A helical minibinder against a DUF2087 domain-containing protein

The surface covered by this binder was made mostly of loops. One stretch, near the target's amino terminus, carried a small hydrophobic patch flanked by lysines and an arginine, and a second offered a tyrosine and neighbouring aspartates. The target was the DUF2087 domain-containing protein of Lactobacillus amylovorus. Every structure and every change in binding described here came from prediction, and none from measurement.

The target sequence: MNIDNFFKNGKLIVIPRKKKAKEELFHILASKFQYDKSYNEKEVNNILVKTYDDYALLRRYLVDTGYLKRDLYGKHYWRIKKSK

The starting binder, 93 residues long: DRILKYITKIIKFFDNEEIKKEVKKLFSKILDGVLKGDDDKYDDAVIELGDFVYENFKEFFEEILPYLQRVFSLLSDSPDKEEIREIKKELRN

In silico complex, binder last:
Amino acid sequence: MNIDNFFKNGKLIVIPRKKKAKEELFHILASKFQYDKSYNEKEVNNILVKTYDDYALLRRYLVDTGYLKRDLYGKHYWRIKKSK
Amino acid sequence: DRILKYITKIIKFFDNEEIKKEVKKLFSKILDGVLKGDDDKYDDAVIELGDFVYENFKEFFEEILPYLQRVFSLLSDSPDKEEIREIKKELRN
Repeated sequence: MNIDNFFKNGKLIVIPRKKKAKEELFHILASKFQYDKSYNEKEVNNILVKTYDDYALLRRYLVDTGYLKRDLYGKHYWRIKKSK
Repeated sequence: DRILKYITKIIKFFDNEEIKKEVKKLFSKILDGVLKGDDDKYDDAVIELGDFVYENFKEFFEEILPYLQRVFSLLSDSPDKEEIREIKKELRN
């Protein structure tokens, strides 16, 4: 399956339901963030909204899957290097 | 209710009845994927709808896309199957 089929003009149509496609999507989304940089929530949202209108859903998935980490109050976000 | 509201808004973007019929058919396929828990059917039908809208309505794609994304986000929240069946019934009207 080609993850590009879920995009039109750089916009994501849907978060795929198939597990492999979903994981590939979040790997791509994580690549939009720099390592060793602290982001506030607005900055994270501004990056994600370029891909999908429901950026909060994407942000939650990225944190839940471990591609991003946030502090207790959600004021700071960091990209995490995931092992395979 | 909210899912049907956004689907209805999407359908109203189209003036041609044959196009409305095709869009309703594609939404019915997507909803079948949800009802059956068939992730392949769901993903394939969503891609087909996205391709249809993009290829045939490029000028309006950016206007339609947020409503499509909203429908799919709401479907991701696992609405109950009775709600999905009611939406399919309404699409036949």

The binder met this surface with its third and fourth helices. On helix 3, Asp43 hydrogen-bonded to the backbone of target Arg17 and Lys18, while Asp40 and Asp51 formed salt bridges with target Lys18 and Lys8, respectively. On helix 4, Phe72 covered target Ile13 and Val14, and Gln69 linked the two stretches by hydrogen-bonding to the backbone of target Leu12 and Asp53. A script chose the substitutions, making each mutant from the best design so far, which we will call the parent sequence.

Had p.Asp40Gln + p.Phe61Trp + p.Pro66Tyr been made at the bench, the prediction was that binding would stay about the same. On helix 3, Gln40 traded the salt bridge with target Lys18 for a hydrogen bond. On helix 4, the larger Trp61 reached target Ile13 as well as Lys8, while Tyr66 lost proline's faint contact with target Asp53. Small gains and losses may have cancelled, and the parent sequence stayed.

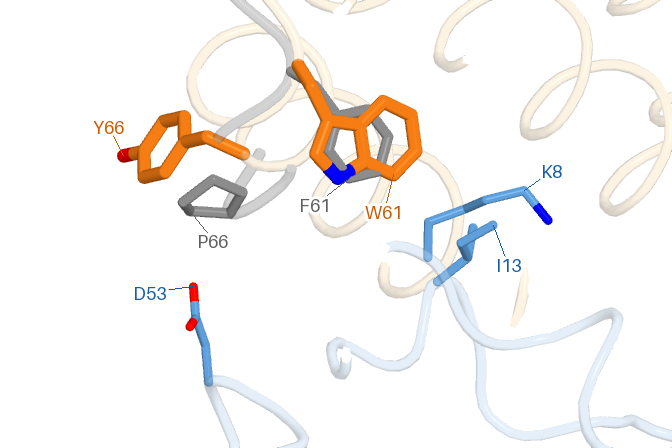
The substitutions p.Phe61Trp + p.Pro66Tyr, with old side chains in gray, new ones in orange, and target Lys8, Ile13 and Asp53 in blue. In every panel, a dashed line is a polar contact in that particular model; the discussion ignores those that don't recur across predictions.

With p.Asp43Met + p.Gly50Tyr + p.Arg70Asn, predicted binding deteriorated sharply relative to the parent sequence. This mutant could not be placed reliably on the target, so we had only the old contacts to reason from. Methionine could not reproduce the hydrogen bonds of Asp43, tyrosine added bulk where Gly50 had grazed target Lys8 and Ile13, and Asn70 lacked the charge that had paired with target Asp54. Any of these might have been responsible.

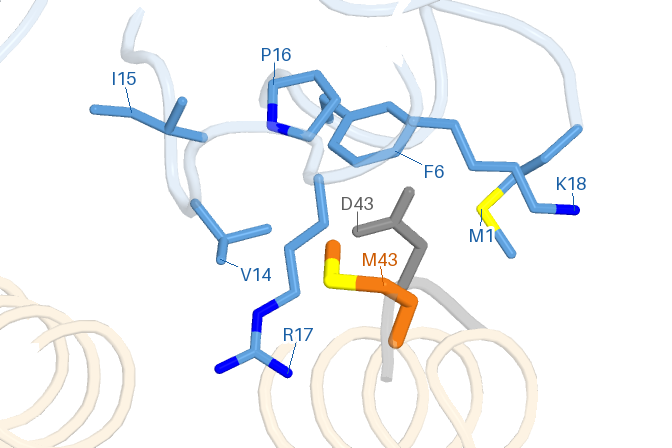
The site of p.Asp43Met, with target Phe6, Pro16, Arg17 and Lys18.

The model said that p.Tyr42Trp left the interface about as strong as before. Either ring lay against target Val14 and Arg17, suggesting that this helix 3 position had room for a larger aromatic but gained little from it. The substitution was not kept.

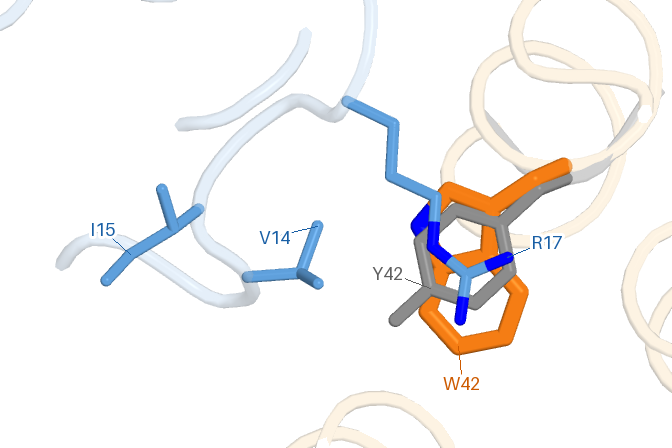
A view of p.Tyr42Trp beside target Val14, Ile15 and Arg17.

When p.Tyr42Phe + p.Tyr54Phe + p.Ser73Gln was evaluated, the computed verdict was strongly favorable, and it became the parent sequence. Both helix 3 rings shed their hydroxyls: Phe42 stayed against target Arg17 but left Val14, and Phe54 stayed against target Lys8 and Asn9 without the hydrogen bond to the latter. On helix 4, Ser73 had hydrogen-bonded to target Asp54, whereas the longer Gln73 bonded to target Tyr52 and touched Leu57. Binder Asp39 also gained a salt bridge with target Arg17. Glutamine's reach may have helped, but the credit could not be divided.

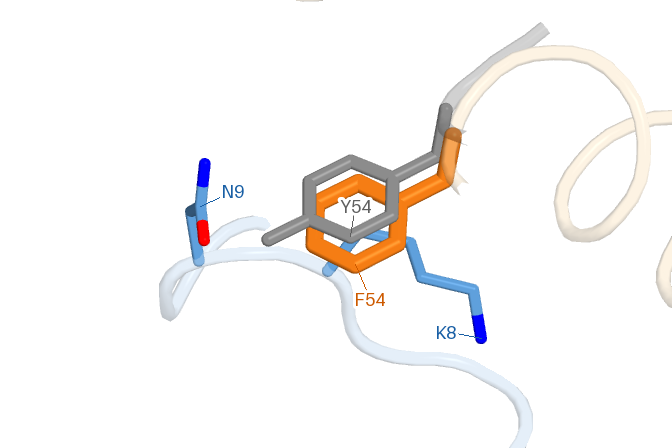
The substitution p.Tyr54Phe, with target Lys8 and Asn9.

If p.Glu62Ile + p.Phe72Pro + p.Gln73Tyr were made, binding was expected to be severely compromised. Pro72 still touched target Val14, but proline tends to distort helices and may have done so in helix 4. Tyr73 stayed against target Leu57 while losing the hydrogen bond to Tyr52, and Ile62 gave up a marginal contact with target Asn9.

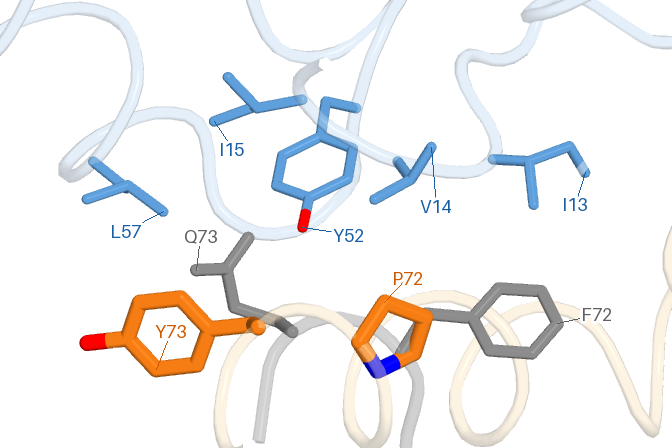
The substitutions p.Phe72Pro + p.Gln73Tyr, with target Ile13, Val14, Tyr52 and Leu57.

For p.Val46Thr + p.Phe54Tyr + p.Phe72Ile, modelled binding fell far below that of the parent sequence. Val46 had touched target Ile13 and Val14, and the more polar Thr46 kept only Val14. Tyr54 still met target Lys8 and Asn9, and Ile72 still met Val14. Such modest changes in contact did not explain so large a loss.

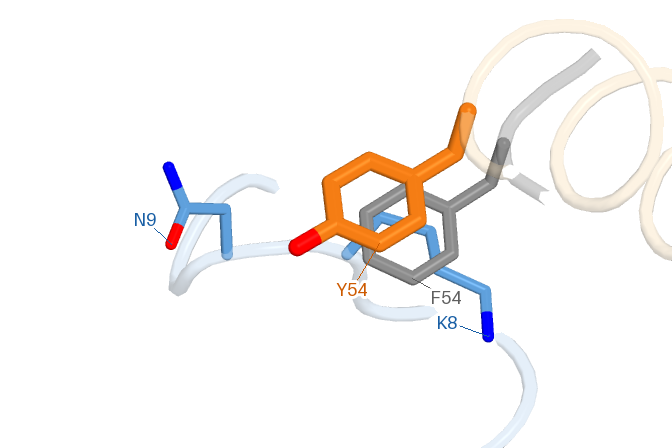
A view of p.Phe54Tyr beside target Lys8 and Asn9.

According to the model, p.Asp39Leu + p.Phe42Ala + p.Pro66Glu greatly weakened the interface. No trustworthy arrangement of the complex emerged. Target Arg17 stood to lose both its salt bridge with binder Asp39 and the ring of Phe42, while Glu66 may have brought an acid too near target Asp53.

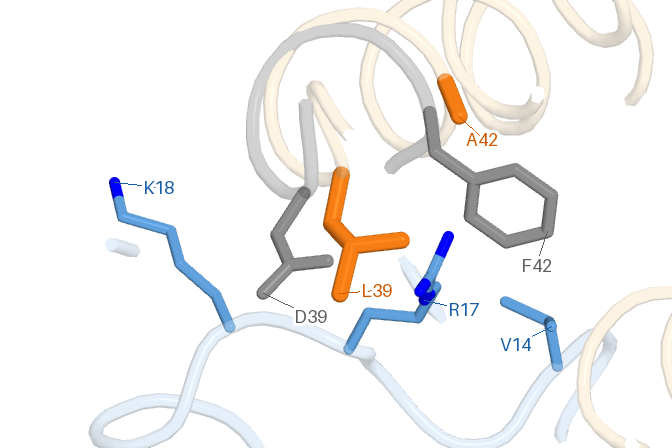
The substitutions p.Asp39Leu + p.Phe42Ala, laid onto the parent's pose, with target Val14, Arg17 and Lys18.

On evaluation, p.Phe42Gly + p.Phe54Tyr + p.Glu62Gly drew a strongly unfavorable prediction. Its position on the target was uncertain. The ring against target Arg17 was again gone, and a flexible glycine in each binding helix may have loosened both. The part played by the restored hydroxyl at binder position 54 could not be separated out.

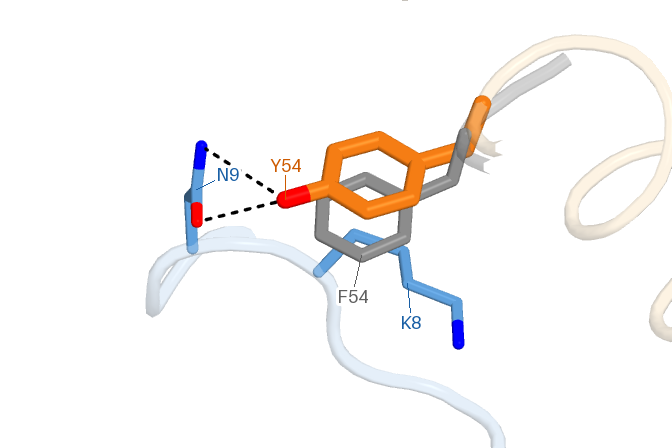
The site of p.Phe54Tyr, with target Lys8 and Asn9.

Were p.Val46Ala made alone, binding was predicted to improve, and this mutant became the parent sequence. Alanine kept the contact with target Val14 and let go of Ile13. Elsewhere, binder Asp39 reached target Lys18, binder Pro66 settled against target Asp53, and binder Gln69 regained its hydrogen bond to that aspartate's backbone. Perhaps a smaller side chain over the hydrophobic patch let both helices seat better, and alanine's preference for helices may also have helped.

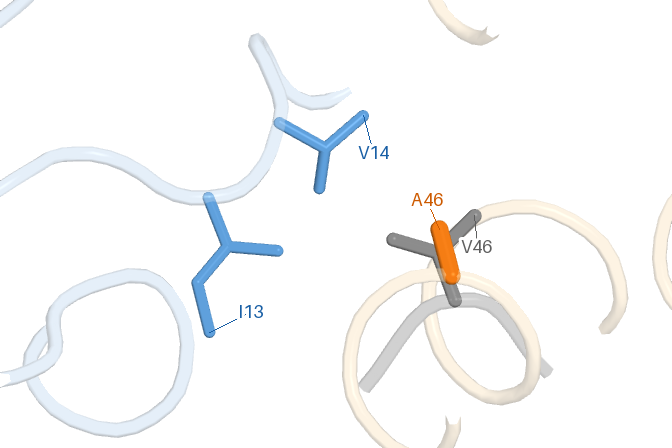
The substitution p.Val46Ala, with target Ile13 and Val14.

With p.Asp44Lys + p.Phe61Tyr + p.Gln73Asp, computed binding improved over the parent sequence, and all three substitutions were carried forward. Lys44 rested against target Met1, which aspartate had only brushed, and Tyr61 kept the contact with target Lys8. Asp73 retained target Leu57 and added both packing and a hydrogen bond with Tyr52, despite sitting near the like charge of target Asp54. Binder Glu62 also came against target Lys11. These gains may have outweighed the repulsion, though no substitution could be singled out.

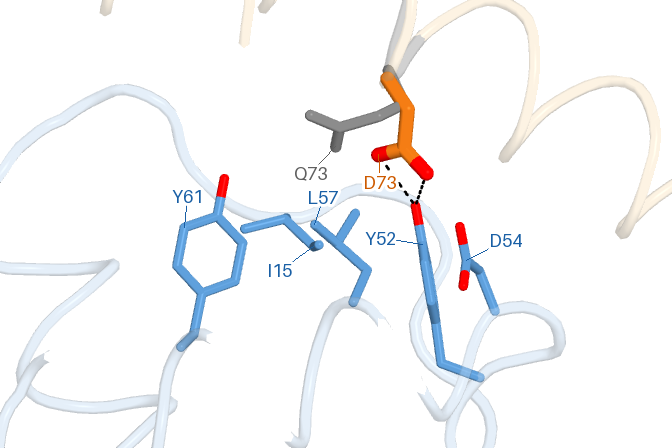
A view of p.Gln73Asp among target Tyr52, Asp54 and Leu57.

The model indicated that p.Lys5Tyr + p.Ile47Val + p.Glu62Pro left a far weaker interface. It found no dependable placement. Binder Lys5, on helix 1, had made no lasting contact with the target, so suspicion fell on the others. Valine shortened a side chain that had touched target Met1, Asn5 and Phe6, and proline may have disturbed helix 4 beside target Lys11.

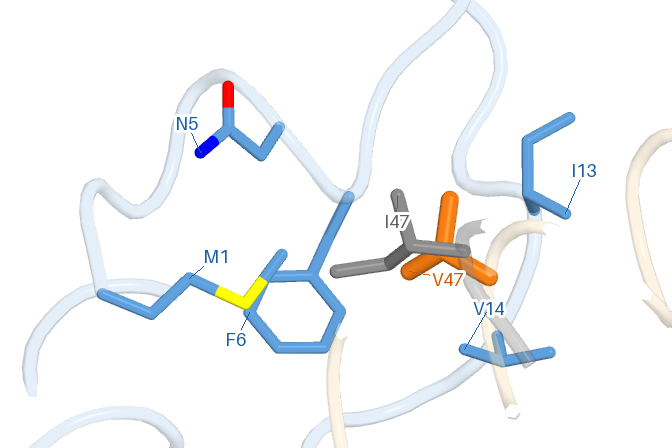
The site of p.Ile47Val, with target Met1, Asn5 and Phe6.

The mutant p.Ala46Val + p.Glu62Trp + p.Gln69Ile was assessed, and its predicted effect on binding was very unfavorable. Ile69 still lay against target Tyr52, but the hydrogen bonds from this position to target Leu12, Tyr52 and Asp53 vanished. Trp62 touched target Asn9 instead of Lys11, and Val46, still on target Val14, reversed an earlier helpful change. All three plausibly contributed.

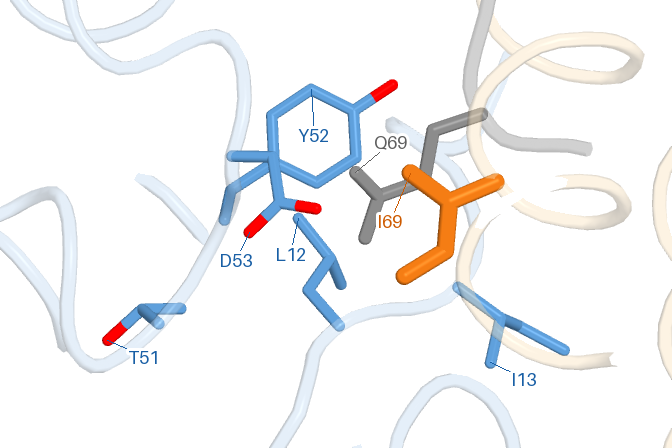
The substitution p.Gln69Ile, with target Leu12, Tyr52 and Asp53.

Had p.Tyr61Ile + p.Glu62Ile + p.Ser76Asp been made, binding would have suffered badly, by the model's estimate. The bound arrangement was unresolved. In the parent sequence, these helix 4 residues had met target Lys8, Lys11 and Arg17, respectively, with Ser76 bonding through its own backbone. Branched, nonpolar isoleucines were probably poorer neighbours for the lysines than a ring and an acid had been.

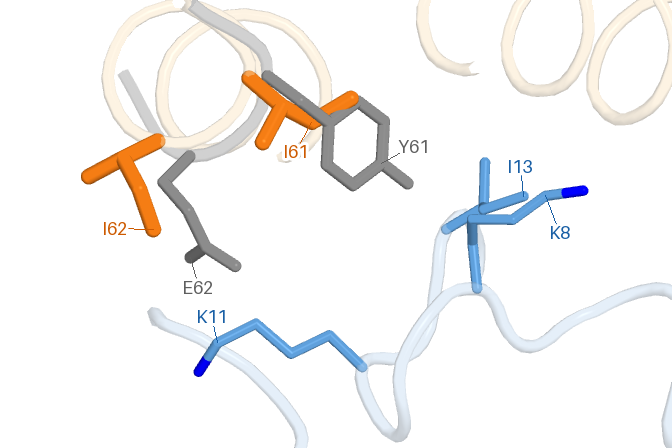
The substitutions p.Tyr61Ile + p.Glu62Ile, overlaid on the parent's pose, with target Lys8, Lys11 and Ile13.

For p.Asp39Ala + p.Ala46Met + p.Gln69Ile, predicted binding dropped steeply against the parent sequence. Here too the model could not settle on a complex. The mutant removed the acid paired with target Arg17 and the amide bonded to the backbone of target Leu12 and Asp53, while methionine may have crowded target Val14.

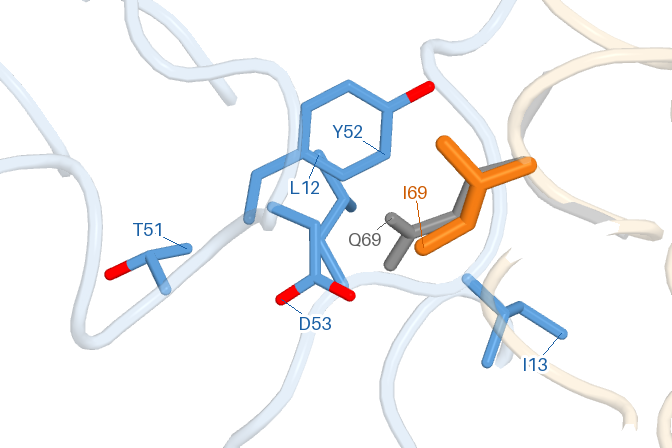
A view of p.Gln69Ile beside target Leu12, Tyr52 and Asp53.

The model said that p.Glu62Arg, on its own, weakened the interface drastically. Glu62 had lain against target Lys11, and with arginine there the binder could no longer be positioned with any certainty. Although the parent showed no salt bridge at this spot, an acid probably suited the lysine-rich loop, where a long, positive side chain would be repelled. That reading also fitted the poor predictions for the other mutants that had replaced Glu62.

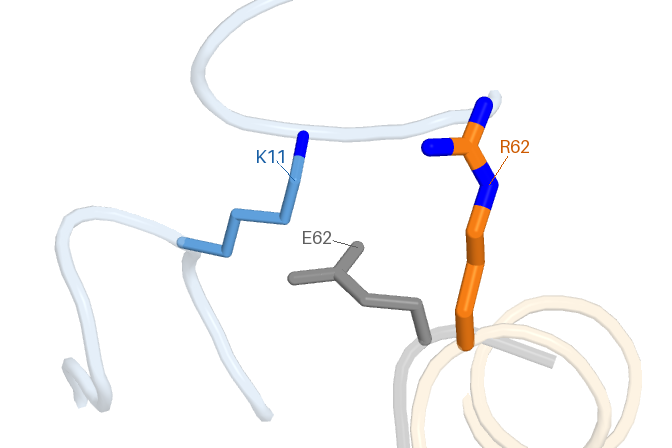
The substitution p.Glu62Arg, laid onto the parent's pose, with target Lys11.

Evaluation of p.Asp39Glu + p.Phe42Glu + p.Asp73Met returned a strongly unfavorable prediction. Glu42 formed a salt bridge with target Arg17, but binder position 39 lost its own, so the charge pair merely moved, at the price of a ring. Met73 only skimmed target Tyr52 and Leu57, without the hydrogen bond to the tyrosine. Binder Gln69 also lost its bond to target Asp53, suggesting a looser hold on that whole loop.

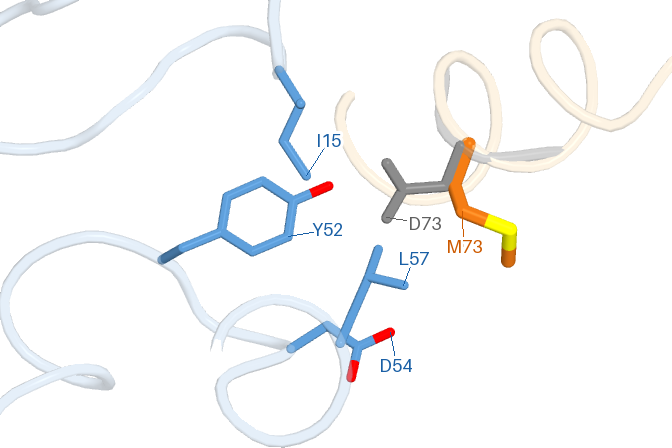
The site of p.Asp73Met, with target Tyr52, Asp54 and Leu57.

If p.Lys44Tyr were made, binding was expected to be essentially untouched. Tyrosine lay against target Met1 just as lysine had, implying that this helix 3 position did not need a positive charge. The parent sequence kept its lysine.

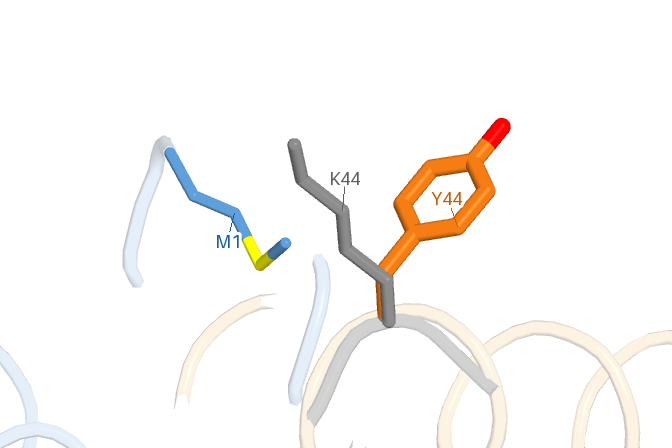
A view of p.Lys44Tyr beside target Met1.

With p.Ala46Tyr + p.Pro66Lys + p.Phe72Tyr, modelled binding deteriorated greatly relative to the parent sequence. No convincing complex was found. Ala46 and Phe72 had both faced target Val14, so a bulky ring at the first and an extra hydroxyl at the second may have overfilled the hydrophobic patch. The effect of replacing proline with lysine beside target Asp53 remained unknown.

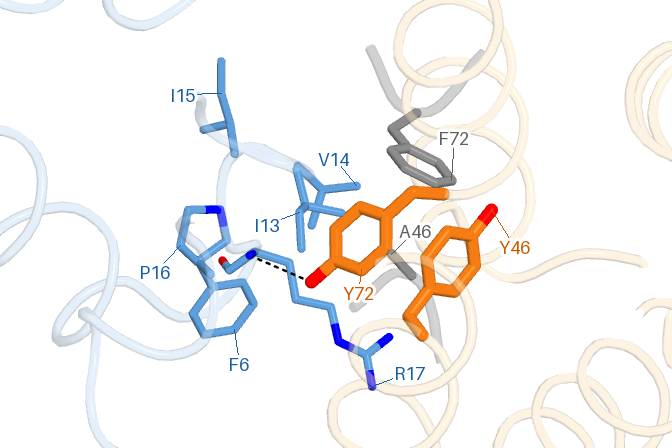
The substitutions p.Ala46Tyr + p.Phe72Tyr, with target Phe6, Ile13, Val14 and Arg17.

By the model's account, p.Gln69Lys made the interface much weaker. Lys69 stayed against target Tyr52 and even gained a salt bridge with Asp53, but the hydrogen bonds to target Leu12, Tyr52 and Asp53 were lost. Binder Glu62 and Leu65 also left target Lys11, and binder Glu55 lost its salt bridge with target Lys8. A new charge pair apparently could not replace an amide able both to donate and to accept hydrogen bonds.

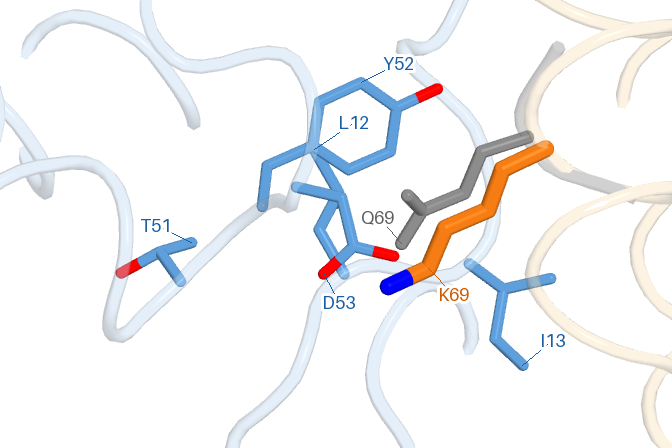
The substitution p.Gln69Lys, with target Leu12, Tyr52 and Asp53.

The best design overall therefore carried p.Tyr42Phe + p.Asp44Lys + p.Val46Ala + p.Tyr54Phe + p.Phe61Tyr + p.Ser73Asp. It was predicted to bind far better than the starting binder, and its interface was modelled with confidence.

Its sequence: DRILKYITKIIKFFDNEEIKKEVKKLFSKILDGVLKGDDDKFDKAAIELGDFVFENFKEFYEEILPYLQRVFDLLSDSPDKEEIREIKKELRN

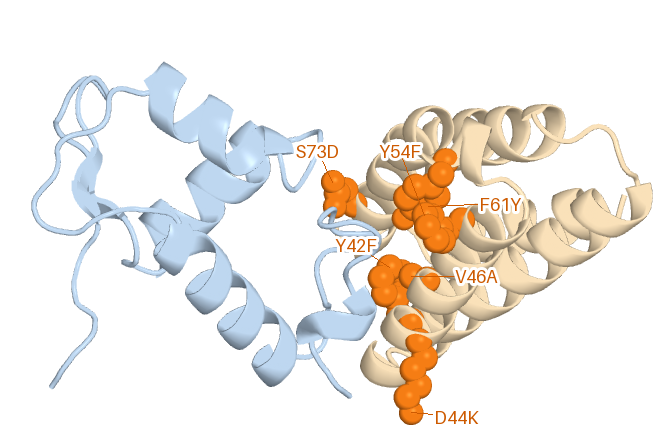
The whole final complex, with the target in pale blue, the binder in pale orange, and side chains that differ from the start as orange spheres.

So what did this target want from a binder? The clearest lessons came from single substitutions. The predictions favored glutamine at binder position 69, bonded to the backbone of both target loops, glutamate at 62 beside target Lys11, and a small alanine at 46 over target Val14. They tolerated different aromatic rings at 42, against target Arg17, and either lysine or tyrosine at 44.

With less certainty, since the evidence came from contacts and combined substitutions, they favored acids at binder positions 39 and 43 facing target Arg17 and Lys18, hydrophobic Ile47 and Phe72 over the nonpolar patch, and rings at 54 and 61 beside target Lys8. At 73 they preferred a polar side chain able to hydrogen-bond to target Tyr52. They argued against positive charge at 62 or 69, bulk at 46, loss of the ring at 42, and new prolines or glycines within the two binding helices.